Fitting a nanobody to a helical surface of a bacterial tyrosine kinase

The surface this nanobody covers is mostly helical, a mix of nonpolar and charged side chains next to a short N-terminal loop. It belongs to a tyrosine kinase from Enterobacteriaceae, of which the sequence here may be a single domain.

Target: MDLPLEAKAVLDSMVNIDAQLNELTFKEAEISKLFTKAHPAYRTLLEKRKALEDEKAKLNGRVTAMPKTQQEIVRLTRDVESGQQVYMQLLINSRS

Starting nanobody: QVQLQESGGGLVQAGGSLRLSCAASGSTFGIFSMDWDRQAPGKQRELVATIILGRITAYADSVKGRFTISRDNAKNTVYLQMNSLKPEDTAVYYCNAKVRQRTGVLRDYWGQGTQVTVSS

Modelled complex:
């Protein structure tokens, strides 16, 4: 399998963004037990999520400019990494 | 927690070949990718080749067709086979690993570098 180097940078960034979004999902589950969405702490979390989603959308635009076989490699690699991140987060939460 | 040791650099005539090695040790389970970067005097460090999840490769246009990255899964060692070397390939070559942290974020670990000098 072969990628252009430009795709490697995009892939790395997307892996990191996916990890941060997953972390925010777990944090939201905890914060929603304490606060409504109007509370400043909840709003700060939603603002961070929005910023990450906006950056992800920009990176997705760069992916759609790639040939379709390269797009598929990026998507599958992200799916593998996303599953690993969710599993690791569940282990971390079960230990606390 | 990941240590990288490069080897295989040296002096070689134009048109010749070298094979660089990067041995990874420590907590290597989370390695997402291993890269070779290079930095020539007065130039910025540039990514030359990467191997992602031990399988997916990418190359800089300047080395495509001449350089091959590969991994020995049993030894946690990555190689850069450099053929048809040119004087412009002269640089310090660095091994890098991007390693998945507990949060899922990738962190860079770097080796100390190995000098490759290609004489005309």
């Amino acid at each position: 399998m072969d990628l252009p180097l430009e795709a490697k940078a995009v892939l790395d960034s997307m892996v990191n963004i996916d990890a941060q979004l997953n972390e925010l999902t777990f944090k939201e589950a905890e914060i929603s037990k304490l606060f409504t969405k109007a509370h400043p702490a909840y709003r700060t979390l939603l603002e961070k999520r929005k910023a990450l989603e906006d950056e992800k959308a920009k990176l997705n635009g760069r992916v759609t400019a790639m040939p379709k076989t390269q797009q598929e490699i990026v998507r599958l690699t992200r799916d593998v990494e996303s599953g690993q991140q969710v599993y690791m987060q569940l282990l971390i939460n079960s230990r606390s | 927690q990941v240590q990288l040791q490069e080897s295989g650099g040296g002096l070689v005539q134009a048109g010749g070949s070298l094979r660089l090695s990067c041995a990874a040790s420590g907590s290597t389970f989370g390695i997402f990718s291993m890269d070779w970067d290079r930095q020539a005097p007065g130039k910025q460090r540039e990514l030359v080749a990467t191997i992602i999840l031990g399988r997916i490769t990418a190359y800089a246009d300047s080395v495509k067709g001449r350089f091959t990255i590969s991994r020995d899964n049993a030894k946690n060692t990555v190689y850069l086979q450099m053929n048809s070397l040119k004087p412009e390939d002269t640089a310090v070559y660095y091994c890098n690993a991007k390693v998945r942290q507990r949060t899922g974020v990738l962190r860079d670990y770097w080796g100390q570098g190995t000098q490759v000098t290609v004489s005309s």

Numbering is sequential along each chain, without an antibody scheme. All structures and binding outcomes here are computer predictions, not measurements. A script picks the substitutions, and each trial modifies the best design so far, called the reference, and is compared with it.

Problem: Binder Ser33 in CDR1 hydrogen-bonds to target Lys8, and binder Ile56 in CDR2 rests on target Leu3 and Ile73. What happens on changing serine 33 to asparagine and isoleucine 56 to leucine?

Solution: Computed binding goes down sharply, and the binder can no longer be placed reliably. Both substitutions are conservative, which suggests that at least one site is sensitive to shape.

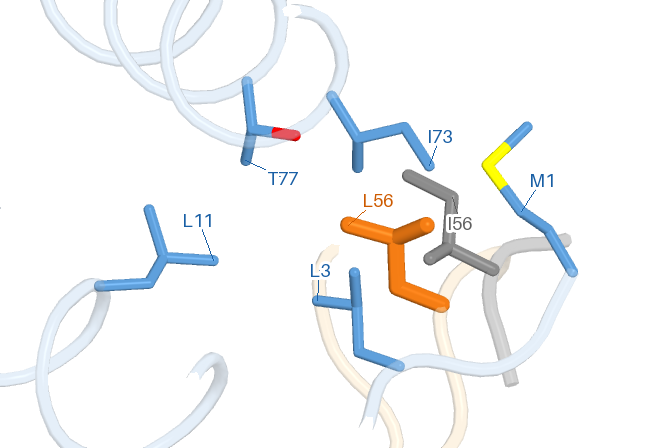
Isoleucine 56 to leucine near target Leu3 and Ile73, with the old side chain gray, the new one orange and target residues blue. These views use one predicted model apiece and draw its polar contacts as dashes; a bond that most other predictions lack is treated as absent in the text.

Problem: In CDR2, binder Ile52 contacts target Lys8 and Leu11, while Arg55 and Tyr59 graze the target's N-terminal loop. In CDR3, Leu106 lies on target Asp12 and Val15. What follows from isoleucine 52 to threonine, arginine 55 to lysine, tyrosine 59 to leucine and leucine 106 to isoleucine?

Solution: The calculation strongly disfavors the set and finds no dependable pose. Polar threonine may suit target Leu11 poorly, but the blame cannot be divided.

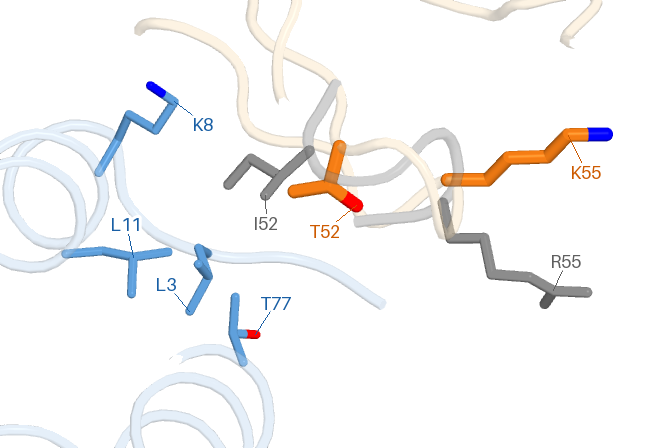
Isoleucine 52 to threonine and arginine 55 to lysine, overlaid on the reference pose near target Leu3, Lys8 and Leu11.

Problem: Binder Phe32 in CDR1 sits against target Leu11, Val15, Thr77 and Glu81, and Gly104 in CDR3 skims the helices. How do phenylalanine 32 to glutamate and glycine 104 to tyrosine fare?

Solution: They are predicted to impair binding severely, leaving the pose uncertain. Glutamate would bring a negative charge to a largely nonpolar patch beside target Glu81, a plausible cost, though the bulky tyrosine may contribute.

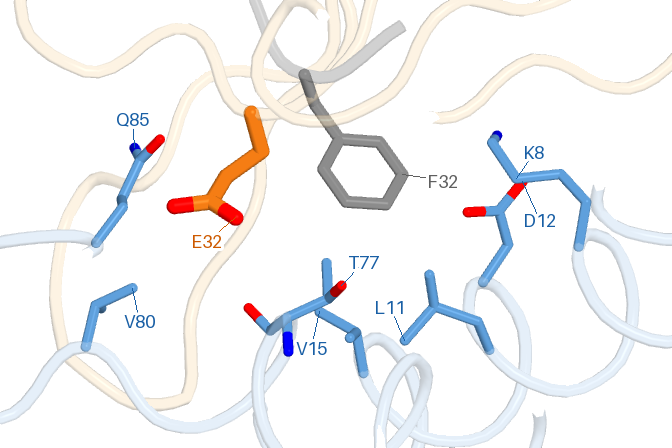
Phenylalanine 32 to glutamate among target Leu11, Asp12, Val15 and Thr77.

Problem: Binder Tyr59 brushes target Asp2, Leu3 and Leu5, and Thr103 in CDR3 just reaches target Ala19. What is the effect of tyrosine 59 to glutamate with threonine 103 to leucine?

Solution: The predicted effect is negative. Binder Leu103 gains contact with target Glu23, while Glu59 loses touch with target Asp2, possibly because their like charges repel.

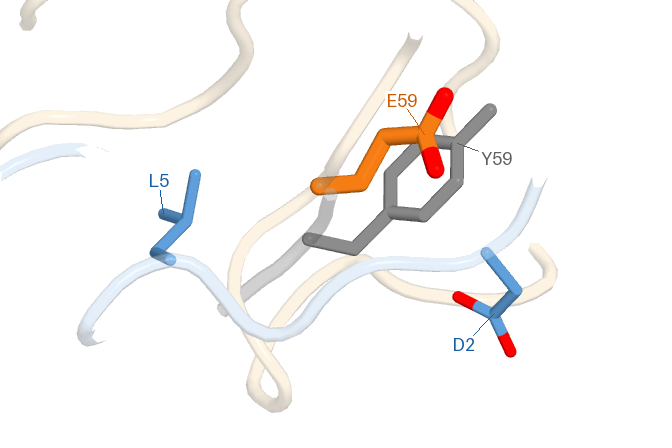
Tyrosine 59 to glutamate beside target Asp2 and Leu5.

Problem: Binder Thr50 in CDR2 presses against target Lys8, and Tyr59 lies loosely along the target's N-terminal loop. What about threonine 50 to leucine with tyrosine 59 to histidine?

Solution: The pair is expected to hurt badly, and no trustworthy pose emerges. Leucine may crowd target Lys8 while offering it no polar partner, though this trial cannot separate the substitutions.

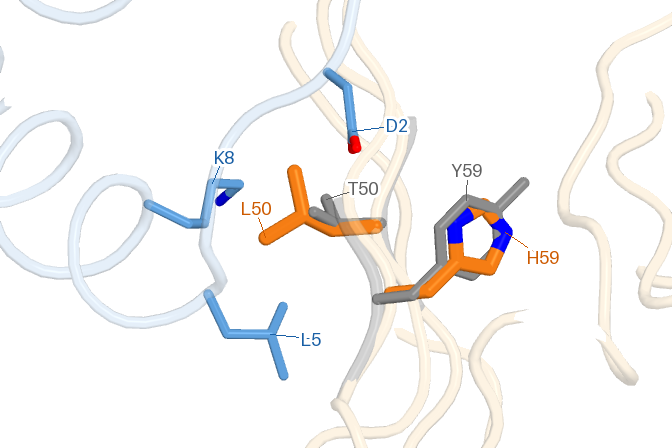
Threonine 50 to leucine and tyrosine 59 to histidine, overlaid on the reference pose near target Asp2, Leu5 and Lys8.

Problem: Binder Phe32 covers target Leu11 and Val15, Asp35 grazes target Lys8, and Ile56 and Ala58 both meet target Leu3. What comes of phenylalanine 32 to glycine, aspartate 35 to lysine, isoleucine 56 to leucine and alanine 58 to isoleucine?

Solution: Computed binding falls steeply, with no settled pose. Removing the ring, putting a positive charge near target Lys8 and enlarging a snug alanine could each be responsible.

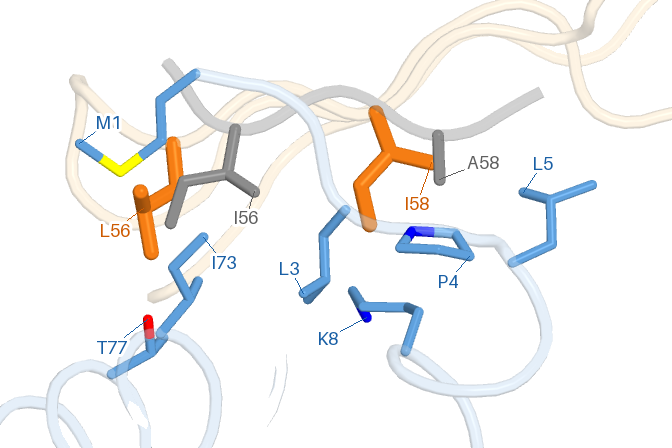
Isoleucine 56 to leucine and alanine 58 to isoleucine near target Leu3, Leu5 and Ile73.

Problem: Binder Phe32 spans target Val15 and Glu81, Thr103 and Gly104 hover near target Ala19, and the Leu106 backbone bonds to target Asn16. How does the design respond to phenylalanine 32 to tryptophan, threonine 103 to glycine, glycine 104 to proline and leucine 106 to serine?

Solution: The combination is disfavored by the calculation. The pose shifts, and binder Trp32 misses target Glu81. Binder Asp35 pairs with target Lys8 but also nears the like-charged Asp12, and Pro104 meets target Glu23. Binder Ser106 gives up leucine's packing and backbone bond, which may loosen CDR3.

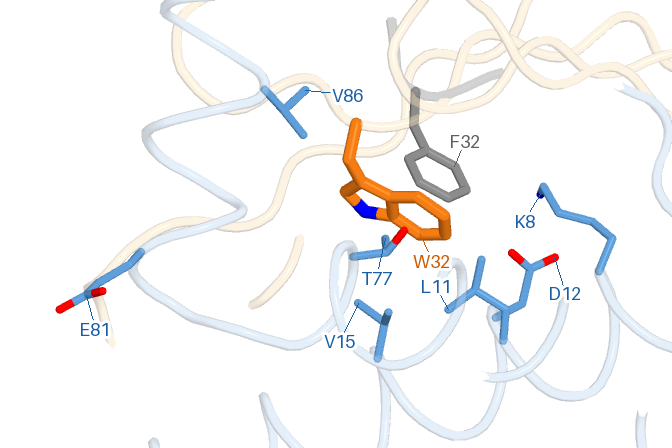
Phenylalanine 32 to tryptophan among target Leu11, Val15, Thr77 and Glu81.

Problem: Binder Phe32 touches target Leu11, Val15, Thr77 and Glu81, whereas Gln101 in CDR3 has no lasting contact. What do phenylalanine 32 to tryptophan and glutamine 101 to glycine do?

Solution: Computed binding goes up, and both substitutions enter the reference. Binder Trp32 keeps the old contacts and adds a hydrogen bond to target Asp12, something phenylalanine's ring cannot donate. Binder Asp35 forms a salt bridge with target Lys8, although Ile52 and Ile56 lose some packing. Tryptophan's added bond is a likely benefit, but Gly101 could also help by relaxing the loop.

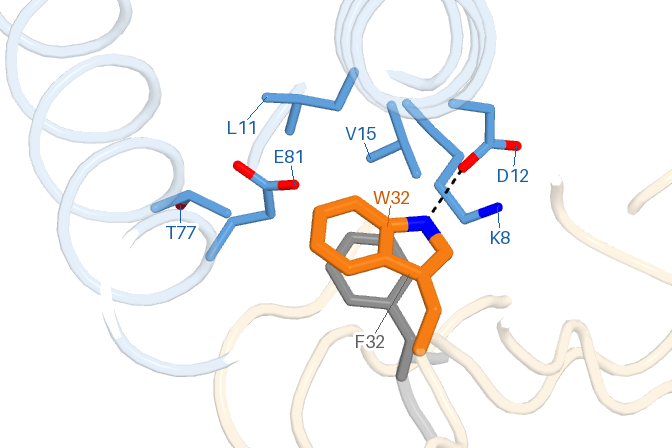
Phenylalanine 32 to tryptophan near target Leu11, Asp12, Val15 and Glu81.

Problem: Binder Trp32 bonds to target Asp12, Ile56 rests on target Leu3 and Thr77, Thr57 bonds to target Asp2 and Leu3, and Val105 grazes target Asn16. What results from tryptophan 32 to isoleucine, isoleucine 56 to threonine, threonine 57 to lysine and valine 105 to leucine?

Solution: The predicted effect is strongly negative. Binder Ile32 retains only target Glu81, Thr56 moves to target Ile73, and Lys57 keeps backbone pairing but loses the Asp2 bond. New packing by binder Leu105 on target Asn16 and Gln20 apparently cannot compensate.

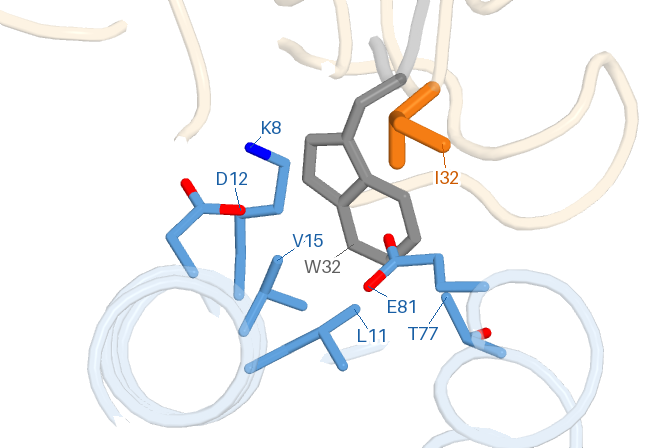
Tryptophan 32 to isoleucine near target Leu11, Asp12, Val15 and Glu81.

Problem: Binder Thr50 meets target Lys8, Ile56 meets target Leu3, Arg100 in CDR3 forms a salt bridge with target Glu81, and Leu106 covers target Val15. What if we change threonine 50 to isoleucine, isoleucine 56 to valine, arginine 100 to proline and leucine 106 to arginine?

Solution: Binding is predicted to suffer heavily, and the pose becomes unreliable. Proline cannot make the salt bridge and constrains the backbone, but it is only one suspect.

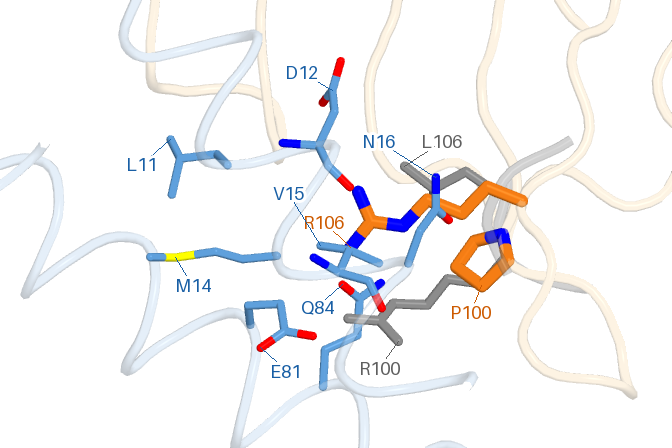
Leucine 106 to arginine and arginine 100 to proline, overlaid on the reference pose near target Asp12, Val15, Asn16 and Glu81.

Problem: Binder Leu53 in CDR2 touches target Val80, while Arg100 pairs with target Glu81. How do leucine 53 to arginine and arginine 100 to tyrosine compare?

Solution: Computed binding is about level, so the reference stands. Binder Arg53 takes over the salt bridge, and Tyr100 lies across target Ala19, Glu81, Gln85 and Met88, hydrogen-bonding to Glu81 and Gln85. Binder Leu106, however, slips off target Asp12 and Val15, perhaps cancelling the gain.

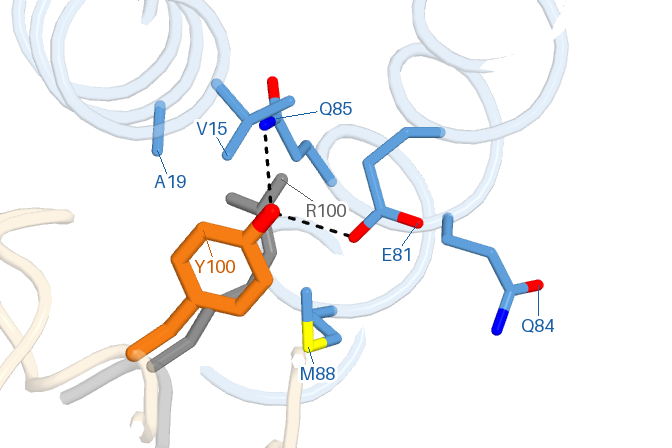
Arginine 100 to tyrosine among target Ala19, Glu81, Gln85 and Met88.

Problem: Binder Val99 makes no stable contact, and Leu106 nestles against target Asp12, Val15 and Asn16. What happens with valine 99 to leucine and leucine 106 to serine?

Solution: Computed binding drops a long way. Neither new residue holds the target, and binder Trp32 loses its bond to target Asp12. Both designs with Ser106 fall behind, suggesting that this position needs a substantial nonpolar side chain.

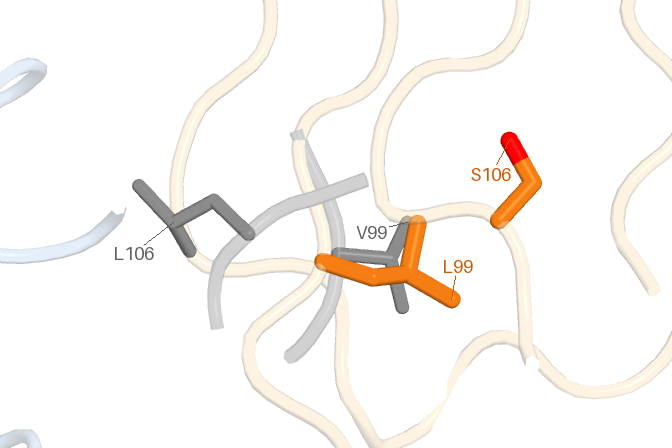
Leucine 106 to serine and valine 99 to leucine, with the old binder overlaid on the new pose and no target residue near enough to draw.

Problem: Binder Lys98 in CDR3 leans on target Asp12, and Thr103 skims target Ala19 and Glu23. What is the outcome of lysine 98 to arginine with threonine 103 to glycine?

Solution: These substitutions are expected to hurt. Binder Gly103 stays peripheral, while Arg98 gains a salt bridge with target Asp12 but also approaches the positive target Lys8. That repulsion may offset the attraction.

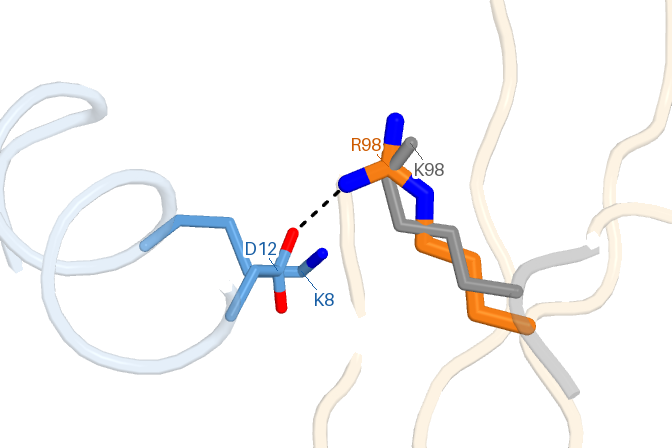
Lysine 98 to arginine beside target Lys8 and Asp12.

Problem: Binder Leu53 and Arg100 contact target Val80 and Glu81 respectively, Val105 brushes target Gln20, and Leu106 covers target Val15. What follows from leucine 53 to arginine, arginine 100 to tyrosine, valine 105 to glycine and leucine 106 to phenylalanine?

Solution: The set is predicted to improve binding and becomes the reference. Binder Arg53 pairs with target Glu81, Tyr100 reaches target Val15, Ala19, Gln85 and Met88, and Phe106 holds target Asp12, Val15 and Asn16, although Ser33 loses its bond to target Lys8. Since Arg53 and Tyr100 were neutral as a pair, adding Gly105 and Phe106 makes the difference, perhaps by letting both rings settle on the helix.

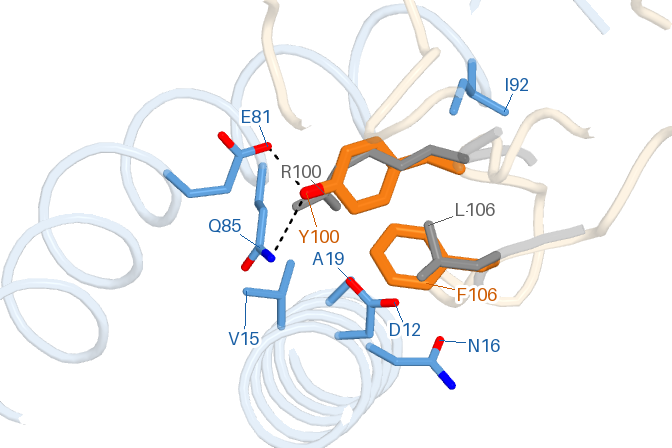
Arginine 100 to tyrosine and leucine 106 to phenylalanine near target Val15, Asn16, Glu81 and Gln85.

Problem: Binder Tyr59 lightly touches target Asp2, Leu3 and Leu5, and Thr103 lightly touches target Ala19, Gln20 and Glu23. What do tyrosine 59 to phenylalanine and threonine 103 to glycine bring?

Solution: The predicted effect is neutral, and neither is kept. Both positions stay marginal. Glycine's apparent harmlessness here points to binder Arg98 as the likelier cost in their earlier pairing.

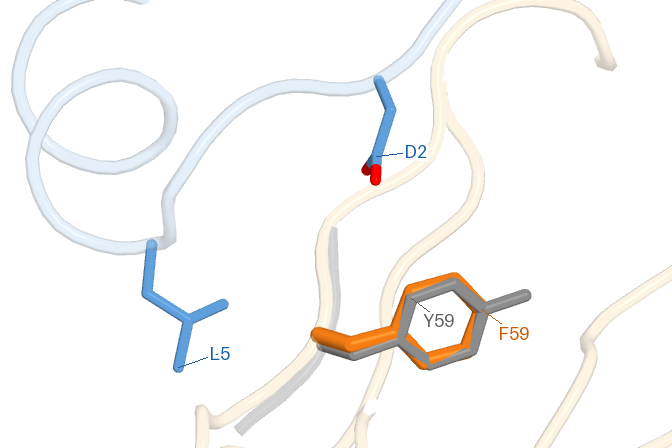
Tyrosine 59 to phenylalanine beside target Asp2 and Leu5.

Problem: Binder Tyr59 skirts the target's N-terminal loop, and Asp108 in CDR3 has no consistent partner. How does tyrosine 59 to phenylalanine do with aspartate 108 to tyrosine?

Solution: The calculation shows no real preference, leaving the reference in place. Binder Tyr108 only grazes target Asn16. Binder Lys98 now pairs with target Asp12 but nears Lys8, effects that may balance.

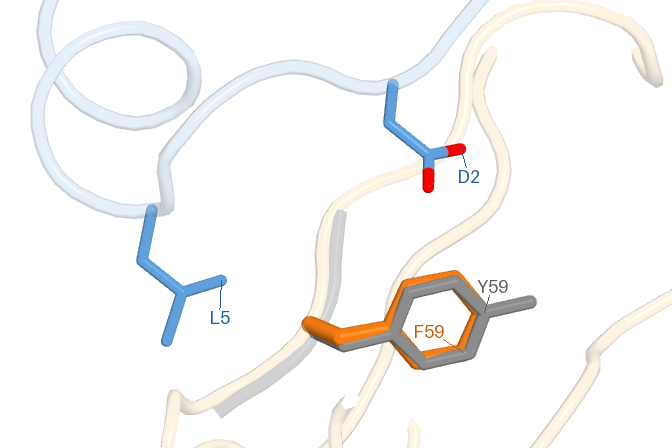
Tyrosine 59 to phenylalanine, shown with target Asp2 and Leu5.

Problem: Binder Gly30 in CDR1 just reaches target Met88, and Ala58 fits against target Leu5 and Lys8. What about glycine 30 to tryptophan and alanine 58 to arginine?

Solution: The pair is heavily disfavored by the calculation, with no credible pose. Both add bulk, and arginine would bring a positive charge beside target Lys8, so crowding or repulsion is plausible.

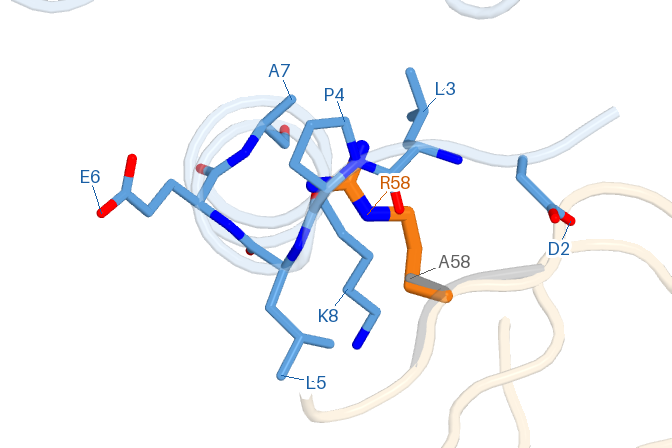
Alanine 58 to arginine, overlaid on the reference pose near target Leu3, Leu5 and Lys8.

Problem: Binder Arg55 makes a backbone hydrogen bond with target Met1, and Tyr59 brushes target Asp2, Leu3 and Leu5. What comes of arginine 55 to glycine and tyrosine 59 to histidine?

Solution: The predicted effect is positive, and both are carried forward. Binder His59 and the Ala58 backbone hydrogen-bond to target Asp2, and Ser33 regains target Lys8. Binder Gly55 gives up the Met1 bond, and Trp32, Ile52 and Lys98 shed some packing. Histidine may suit the aspartate, or glycine may let CDR2 reseat. Either way, the earlier loss with His59 now looks more attributable to Leu50.

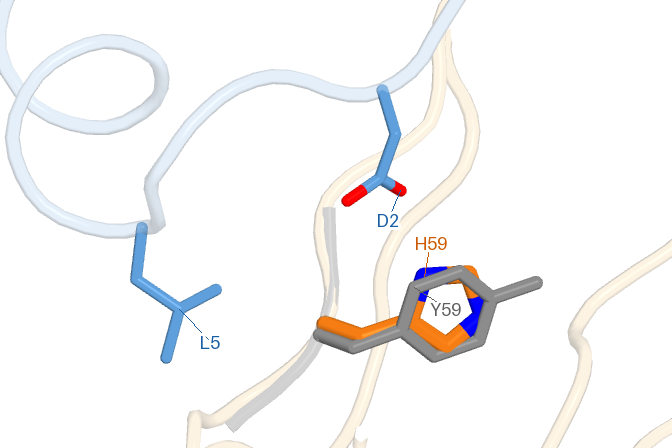
Tyrosine 59 to histidine beside target Asp2 and Leu5.

That design is the best overall, with a confidently modelled interface and predicted binding far above the start. It carries Trp32, Arg53, Gly55, His59, Tyr100, Gly101, Gly105 and Phe106.

Final nanobody: QVQLQESGGGLVQAGGSLRLSCAASGSTFGIWSMDWDRQAPGKQRELVATIIRGGITAHADSVKGRFTISRDNAKNTVYLQMNSLKPEDTAVYYCNAKVYGRTGGFRDYWGQGTQVTVSS

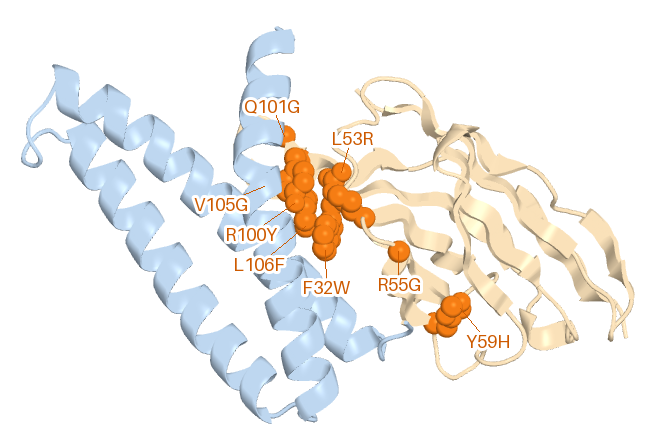
The whole final complex, with the target pale blue, the binder pale orange and side chains that differ from the start as orange spheres.

The predictions favor aromatic rings around target Val15: binder Trp32, which also bonds to target Asp12, Tyr100, which bonds to target Glu81 and Gln85, and Phe106. They pair target Glu81 with binder Arg53, and surround target Lys8 with the small polar or acidic Ser33, Asp35 and Thr50. Along the target's N-terminal loop they favor binder Ile56, backbone pairing through Thr57, a small Ala58 and a hydrogen-bonding His59. Farther along the site, binder Phe29 covers target Met88, Leu91 and Ile92, while the backbone of a glycine-rich CDR3 bonds to target Gln89.

Because substitutions come in groups, the cautions are inferences. The predictions argue against small or acidic residues at binder position 32, serine at 106, bulkier side chains at 50 and 58, replacing Ile56, acid near target Asp2 and added positive charge near target Lys8.